# Mutating a minibinder against a histidine phosphatase family protein

Our target is a histidine phosphatase family protein from Flavobacteriales.

The target sequence: MILHLLRHAKTEKYAVSGKDFDRNLAEKGLLQLHCLKEFFAKEKMCVFSLFVSAANRTIQTAAGVFPDAHQHIYNELYLADGSRLLKFVNALQTKEDIFLIGHNEGISEFASLLIGESVHLQTSGYVAIEFSCENSAEISSQTGRIIKVFRPEILT

The starting binder: SVEEFKAIAEMLFAMARNATKAQYEPAIALLKAFVKRHQSREELRKEVKKAYRFINELESKMDP

Backbone model:
């Protein structure tokens, strides 16, 4: 089965509210989403199970690249670390491929844990990880293989 | 470039058209930022007007 990991696009430094949770995508972040949307269209990406942190920036990222996909929004994904993300994925107990949109450092920690090598995701950074298991309950550390990587050229 | 900003606008319109209840506020925030950045740009006048329309539609859905 395949696990797709995407770090949210570039954000404004601050929210009007002063809360990190409320920070919105910056205009450069929207340009990154345009590039991602084109990449996923070229790859004929099909998203059946889309899981998104409840922060504005992750919801906005998901809506920008997959406007027709249903978002499964979870507060517990907000700034979750790598081990918490593994527990979340294991608890899903699904046979469907999973698309997860989250935050650093947790999403890079998660990719690194699954591969057994250091992986760093930049804003709008994407990695697809393949596992030999057929159920997400069986996804475990050091059992994943990277099959695809993409990042927009508008990186700063 | 103007072409890139028009592409962003179309992405925001798709986001607004397909928004569910949890997505209304996040979508409105981006549409308002687009208007603020581009409201004086003649080349984007149509996109700015359409952004206002979507803002009004989404806000009315939040406050029935």
């Amino acid at each position: 089965m395949i696990l797709h990991l995407l770090r949210h696009a570039k954000t404004e430094k601050y929210a009007v509210s002063g809360k990190d949770f409320d920070r919105n995508l910056a205009e450069k972040g929207l340009l990154q989403l345009h590039c991602l949307k084109e990449f996923f269209a070229k790859e004929k990406m099909c998203v059946f199970s889309l899981f998104v942190s409840a922060a504005n920036r992750t919801i906005q990222t998901a809506a920008g690249v997959f406007p027709d996909a249903h978002q499964h929004i979870y507060n517990e994904l907000y700034l979750a670390d790598g081990s918490r993300l593994l527990k979340f994925v294991n608890a899903l107990q699904t046979k469907e491929d999973i698309f997860l949109i989250g935050h650093n450092e947790g999403i890079s920690e998660f990719a690194s844990l699954l591969i057994g090598e250091s992986v760093h995701l930049q804003t709008s950074g994407y990695v697809a990880i393949e596992f030999s298991c057929e159920n997400s309950a069986e996804i475990s550390s050091q059992t994943g293989r990277i099959i695809k990587v993409f990042r927009p050229e508008i990186l700063t | 470039s103007v072409e890139e900003f028009k592409a962003i606008a179309e992405m925001l319109f798709a986001m607004a058209r397909n928004a569910t209840k949890a997505q209304y506020e996040p979508a409105i925030a981006l549409l308002k930022a687009f208007v603020k950045r581009h409201q004086s740009r003649e080349e984007l006048r149509k996109e700015v007007k359409k952004a206002y329309r979507f803002i009004n539609e989404l806000e009315s859905k939040m406050d029935p």

Every structure and outcome here comes from computation, and none from measurement.

1. We begin with the starting binder as our template, the best design so far, and mutate proline 26 to histidine, arginine 37 to glycine and histidine 38 to tyrosine. The predicted effect is much weaker binding. In the template, Pro26 rests on the target's Asn56, while Arg37 makes a salt bridge and His38 a hydrogen bond to its Glu27. The mutant cannot be placed reliably. Losing the positive charge beside Glu27 is one possible cause.

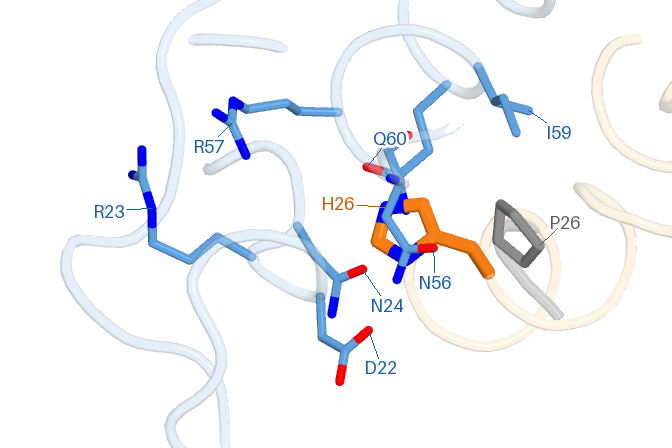
Proline 26 to histidine, overlaid on the template's pose near target Asn56, Ile59 and Gln60, with the old side chain gray, the new one orange and target residues blue. Only one of the repeated predictions is pictured each time, with dashes for its possible hydrogen bonds; the text counts only contacts that most of the models share.

2. We set a mutant with phenylalanine 5 to leucine, alanine 22 to valine and leucine 30 to proline against the template, and its computed binding is inferior. Binder positions 5 and 30 now only graze their target partners, Glu27 and Gln60, and Val22 scarcely reaches target Ile73. Proline lacks the backbone hydrogen that a helix relies on, so it may also distort the binder's second helix.

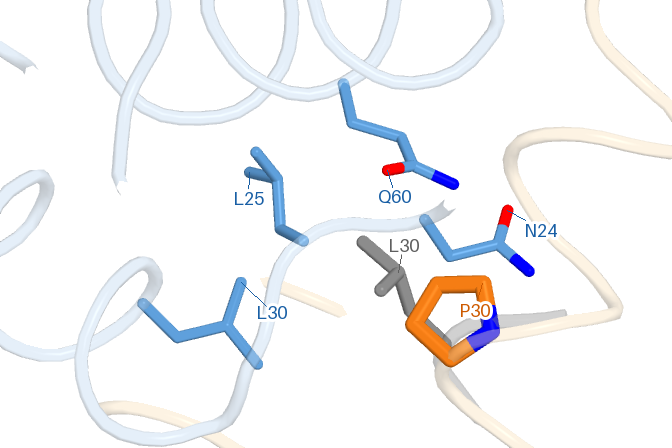
Leucine 30 to proline, with target Asn24, Leu25, Leu30 and Gln60.

3. When we introduce methionine 11 to valine and serine 40 to lysine, the modelled complex is tighter. Valine keeps methionine's contacts with target Leu33, His34 and Gly64, while position 40, in a loop, has no lasting contact either way. Elsewhere, binder Ile8 gains target Glu27, and binder Leu30 gains target Leu25. Perhaps the shorter valine lets the helices settle better, though we cannot separate the two mutations. Both go into the template.

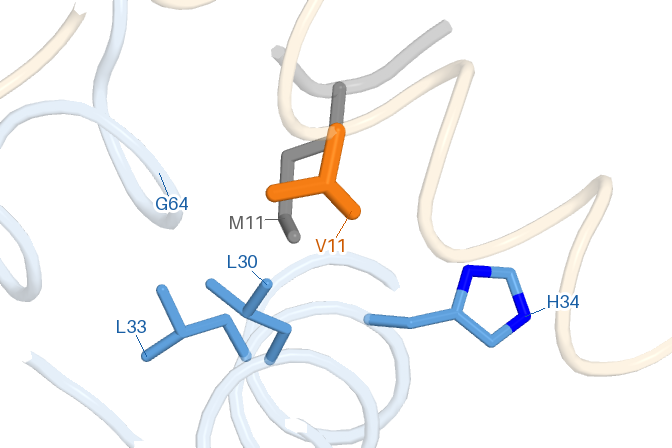
Methionine 11 to valine, with target Leu30, Leu33, His34 and Gly64.

4. Next come valine 11 to glycine and arginine 37 to alanine. The predicted verdict: strongly destabilizing for binding. No dependable complex emerges. Glycine removes the side chain lying against target Leu33 and His34, and alanine cannot make the salt bridges that Arg37 now forms with target Glu12 and Glu27. Either loss could matter.

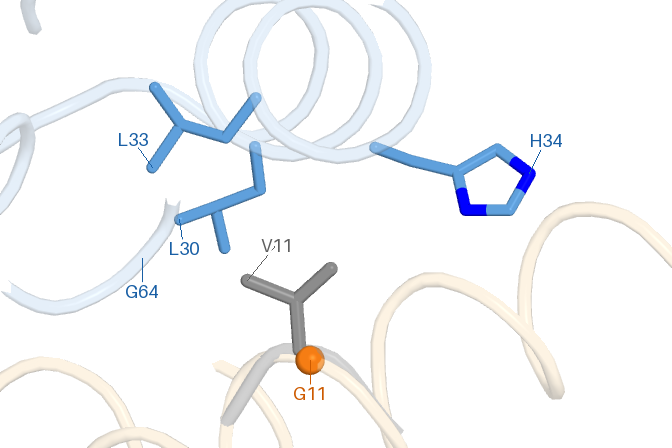
Valine 11 to glycine, overlaid on the template's pose near target Leu33, His34 and Gly64.

5. The expected effect of glutamate 4 to methionine, phenylalanine 5 to arginine and proline 26 to tyrosine is much weaker binding. Yet Met4 adds target Leu155, and Arg5 gains a salt bridge to target Glu27. Tyr26 keeps the backbone hydrogen bond to target Gln60 but trades packing there for Asn56, and binder Gln23 leaves target Gln71. The bulky ring may fit poorly where proline sits snugly.

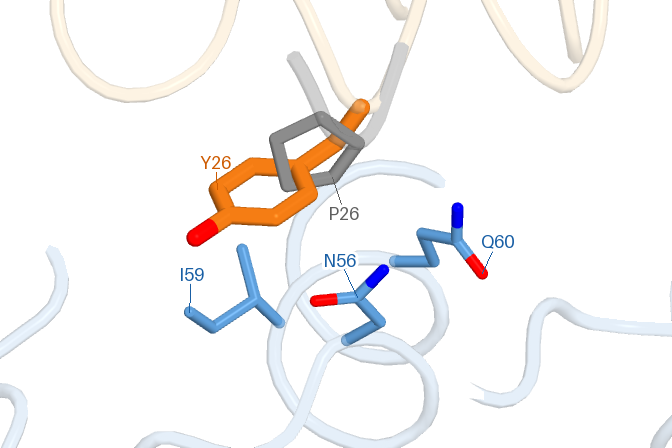
Proline 26 to tyrosine, with target Asn56, Ile59 and Gln60.

6. We compare the alanine 27 to threonine mutant with the template, and its predicted binding is superior. Neither side chain, on the second helix, holds a contact with the target. Binder Met15 does gain target Gly64, so the effect may be indirect, but the contacts do not tell us how. Thr27 joins the template.

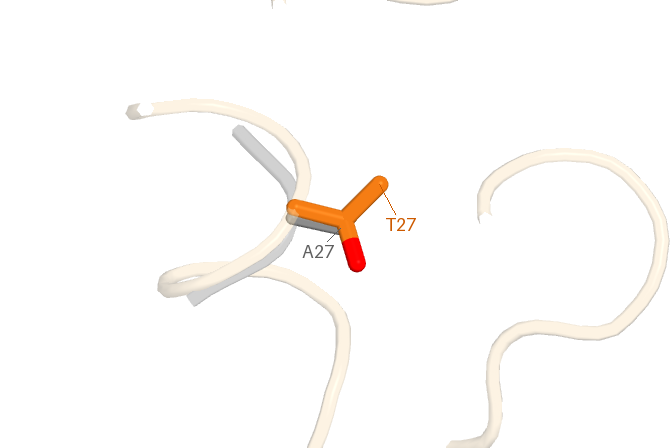
Alanine 27 to threonine, with no target residue near enough to draw.

7. With valine 11 to phenylalanine, leucine 12 to asparagine and asparagine 18 to lysine, the modelled complex is far weaker. Phe11 reaches new target residues, including Gln60 and Ala63, but gives up His34. Polar Asn12 hardly meets target Leu30, and Lys18 hardly meets target Pro67. Binder Ile8, Ala14 and Met15 lose contacts too, suggesting that the whole first helix sits differently.

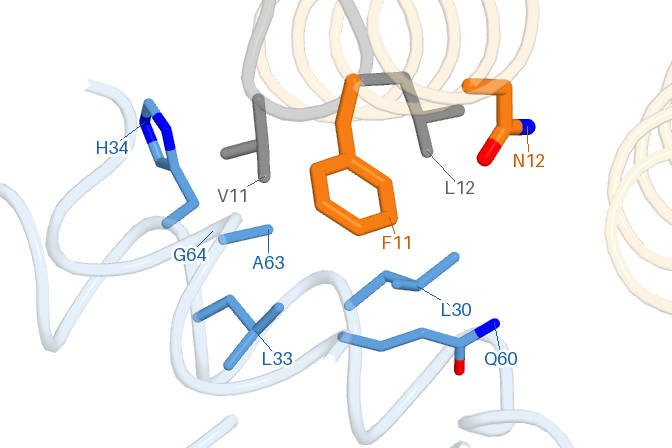
Valine 11 to phenylalanine and leucine 12 to asparagine, with target Leu30, Leu33, His34 and Gln60.

8. Now we change methionine 15 to aspartate, and the computation judges it strongly destabilizing for binding. Met15 lies across target Gln60, Ala63 and Gly64, and the mutant finds no convincing position. That surface offers nothing to balance a negative charge, so aspartate probably sacrifices hydrophobic packing and pays for shedding its water as well.

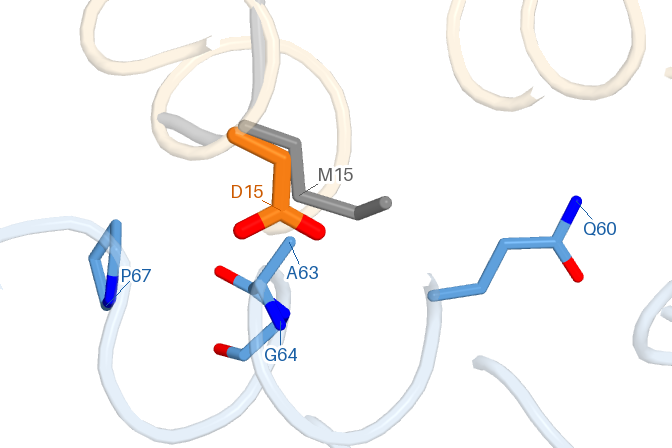
Methionine 15 to aspartate, overlaid on the template's pose near target Gln60, Ala63 and Gly64.

9. Mutating glutamate 4 to arginine and alanine 14 to histidine is predicted to weaken binding. Arg4 keeps target Leu31 and adds a hydrogen bond to the backbone of target Leu155. His14 keeps target Pro67 and adds a hydrogen bond to target Lys37. These look like gains, so the contacts leave the result unexplained.

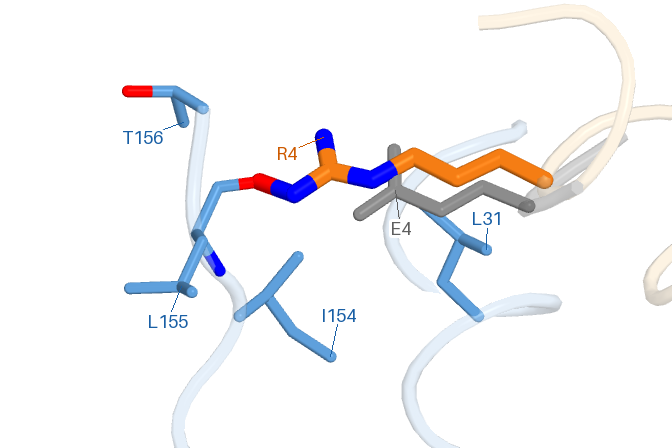
Glutamate 4 to arginine, with target Leu31, Ile154, Leu155 and Thr156.

10. Set against the template, the arginine 37 to lysine mutant has inferior predicted binding. Arginine bridges to both Glu12 and Glu27 of the target, whereas lysine reaches only Glu27. The charge is unchanged, so the difference probably lies in arginine's longer reach and broad guanidinium group.

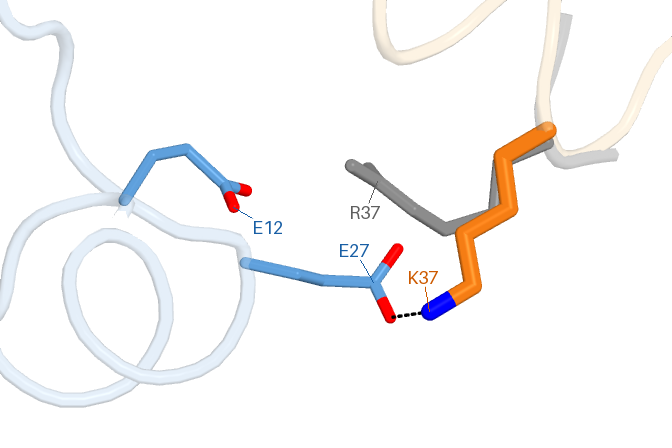
Arginine 37 to lysine, with target Glu12 and Glu27.

11. When we introduce asparagine 18 to arginine, glutamine 23 to glutamate and leucine 30 to isoleucine, the computed complex is far weaker. Arg18 adds target Ala63, and Glu23 settles against target Ile59. However, Ile30 trades target Leu25 for Asn24, and binder Pro26 loses both its packing and its backbone hydrogen bond with target Gln60. That disturbance may outweigh the gains.

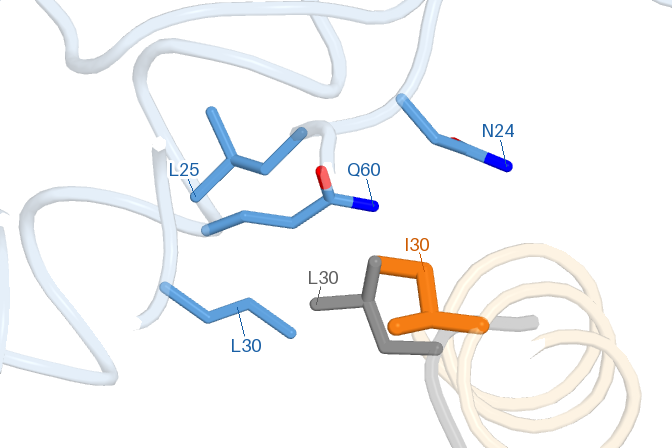
Leucine 30 to isoleucine, with target Asn24, Leu25, Leu30 and Gln60.

12. Here the mutations are leucine 12 to tyrosine and leucine 30 to tyrosine. The modelled verdict: strongly destabilizing for binding. In the template, binder Leu12 meets target Leu30, and binder Leu30 meets target Leu25 and Gln60. Tyrosines may be too large for those spaces, although we have no trustworthy mutant complex to inspect.

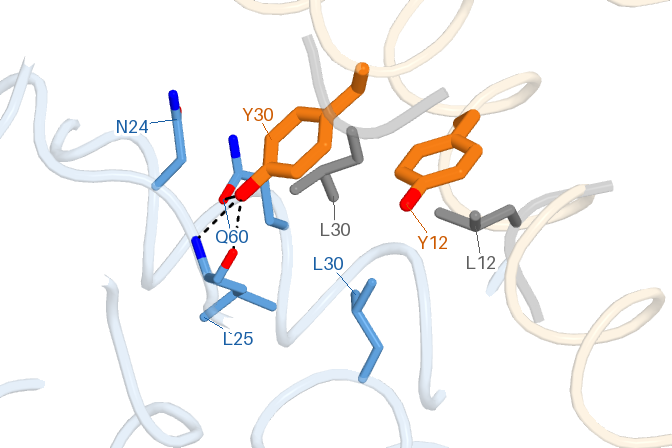
Leucines 12 and 30 to tyrosine, with target Asn24, Leu25, Leu30 and Gln60.

13. The expected effect of isoleucine 28 to alanine and phenylalanine 34 to tyrosine is weaker binding. Neither original residue steadily touches the target. Tyr34 now reaches target Glu27, but binder Phe5 loses that same partner, and binder Pro26 lets go of target Gln60. Changes outside the contact surface can apparently shift how the second helix sits.

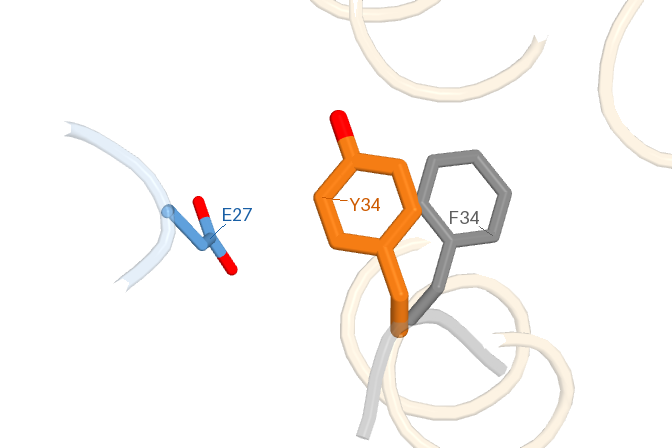
Phenylalanine 34 to tyrosine, with target Glu27.

14. We compare the alanine 14 to tyrosine mutant with the template, and its computed binding is far inferior. Alanine's methyl group, on the first helix, rests against target Pro67. Tyrosine loses that contact and lies against target Lys37 instead, which suggests too little room for a ring.

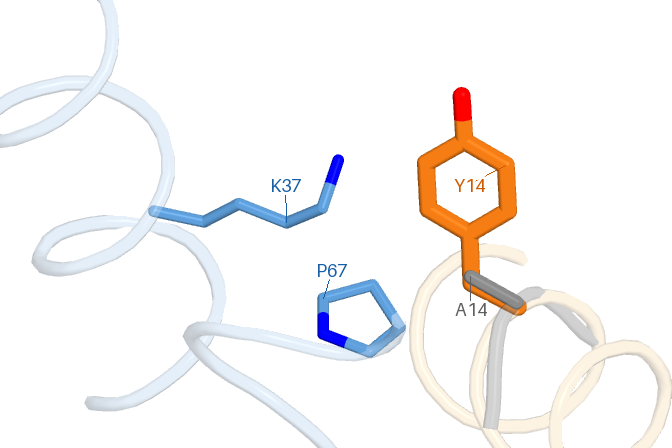
Alanine 14 to tyrosine, with target Lys37 and Pro67.

15. With glutamate 4 to methionine, isoleucine 8 to lysine and leucine 30 to methionine, the predicted complex is much weaker. Met4 adds target Leu155, and Met30 swaps target Leu25 for Asn24. Lys8 keeps isoleucine's partners, but brings a charge beside the target's hydrophobic Leu30 and Leu31, which may be costly. Binder Phe5, Leu12 and Asn18 lose their packing, and new hydrogen bonds from binder Asn18 and Gln23 evidently do not compensate.

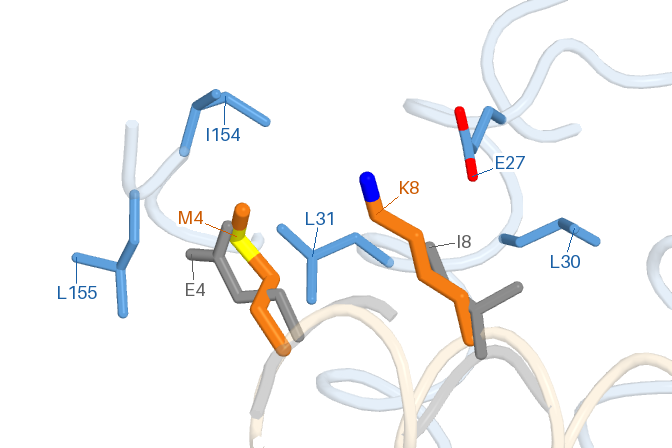
Isoleucine 8 to lysine and glutamate 4 to methionine, with target Glu27, Leu30, Leu31 and Leu155.

16. Take valine 11 to phenylalanine, asparagine 18 to threonine and arginine 37 to tyrosine. The prediction: strongly destabilizing for binding. The mutant's placement is uncertain, so we reason from the template. Phenylalanine may crowd target Leu33 and His34, threonine alters the residue facing target Pro67, and uncharged tyrosine cannot make salt bridges to target Glu12 and Glu27.

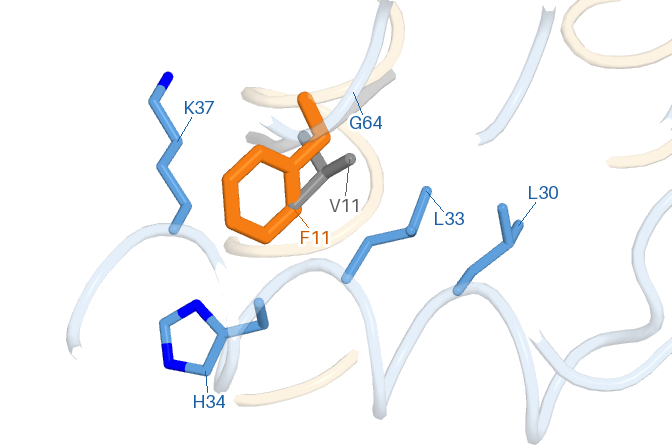
Valine 11 to phenylalanine, with target Leu30, Leu33, His34, Lys37 and Gly64.

17. The predicted effect of phenylalanine 5 to alanine, isoleucine 28 to arginine and glutamate 42 to proline is stronger binding. Ala5 gives up the contact with target Glu27, and positions 28 and 42 have no stable target contact before or after. Binder Val11 regains target Gly64. Proline might stiffen its loop, or removing the ring might let the first helix settle, but the contacts explain little. All three mutations enter the template.

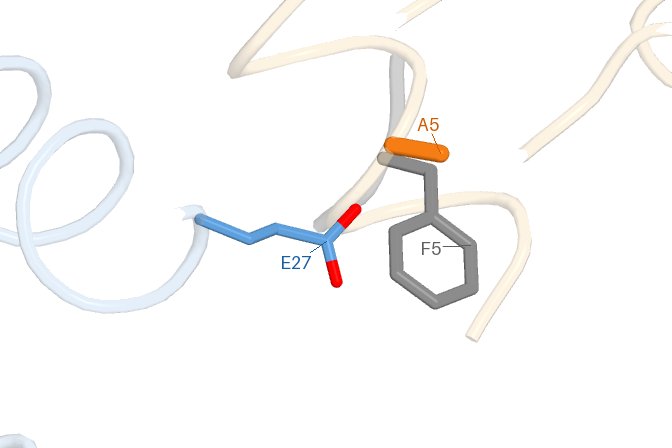
Phenylalanine 5 to alanine, with target Glu27.

18. Against this template, a mutant with alanine 22 to tyrosine, leucine 30 to threonine and histidine 38 to lysine has far inferior modelled binding. Tyr22 finds no steady partner. Thr30 hydrogen-bonds to target Gln60 and touches target Leu30 but leaves Leu25, while Lys38 replaces a hydrogen bond to target Glu27 with a salt bridge. Binder Val11, Gln23 and Pro26 lose target Gly64, Gln71 and Ile59, respectively. The polar gains seem a poor exchange for that packing.

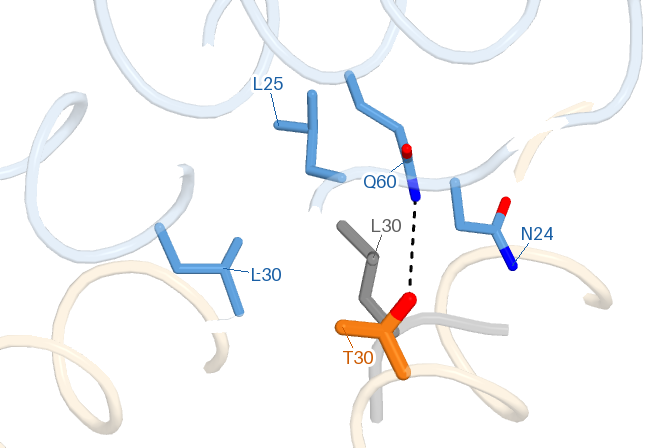
Leucine 30 to threonine, with target Asn24, Leu25, Leu30 and Gln60.

19. When we introduce alanine 14 to tryptophan, the computed complex is far weaker. Tryptophan keeps target Pro67 and adds target Lys37, but binder Val11 loses target Gly64. As with histidine and tyrosine here, extra bulk may keep the first helix from seating closely.

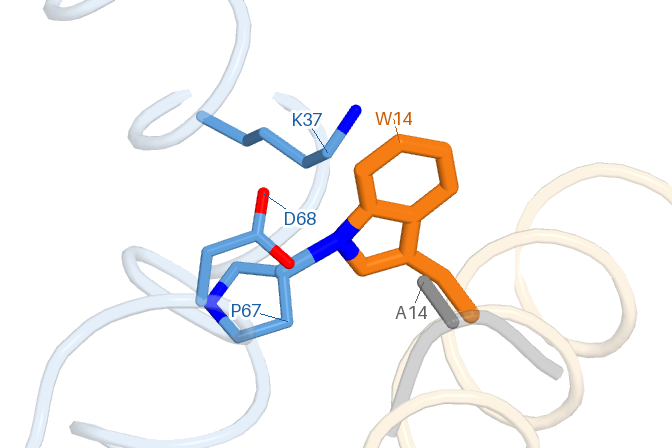
Alanine 14 to tryptophan, with target Lys37, Pro67 and Asp68.

Our best design is therefore mutant 17, predicted to bind far better than the start, with a confidently modelled interface. It carries phenylalanine 5 to alanine, methionine 11 to valine, alanine 27 to threonine, isoleucine 28 to arginine, serine 40 to lysine and glutamate 42 to proline. Of these, only Val11 steadily touches the target.

Its sequence: SVEEAKAIAEVLFAMARNATKAQYEPTRALLKAFVKRHQKRPELRKEVKKAYRFINELESKMDP

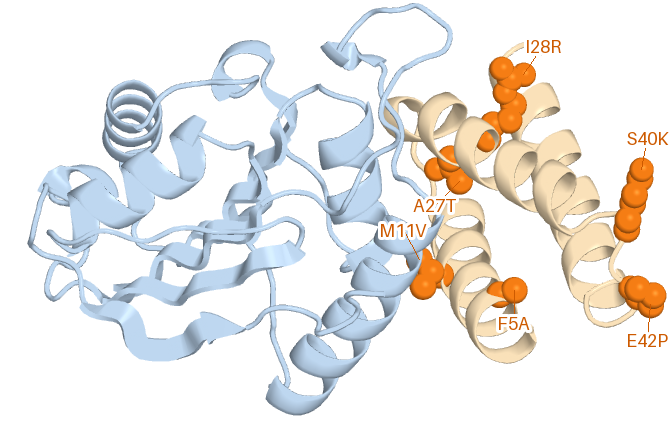
The whole final complex, with the target pale blue, the binder pale orange and side chains that differ from the start as orange spheres.

So what does this target want? On the binder's first helix, the predictions favor a closely fitting hydrophobic face: Ile8 and Leu12 against target Leu30, Val11 against target Leu33, His34 and Gly64, a small Ala14 against target Pro67, and Met15 across target Gln60, Ala63 and Gly64. On the second helix, they favor compact Pro26 and hydrophobic Leu30 around target Gln60, with Arg37 and His38 as polar partners for target Glu27.

The clearest things to avoid, each tested alone, are large rings at binder position 14, aspartate at 15 and even lysine at 37. Combined mutations also argue, less directly, against glycine or phenylalanine at 11, charged or polar residues at 8 and 12, and replacing the binder's Pro26 or Leu30. Added contacts often accompany weaker predicted binding, so the predictions favor preserving this fitted face while exploring the positions around it.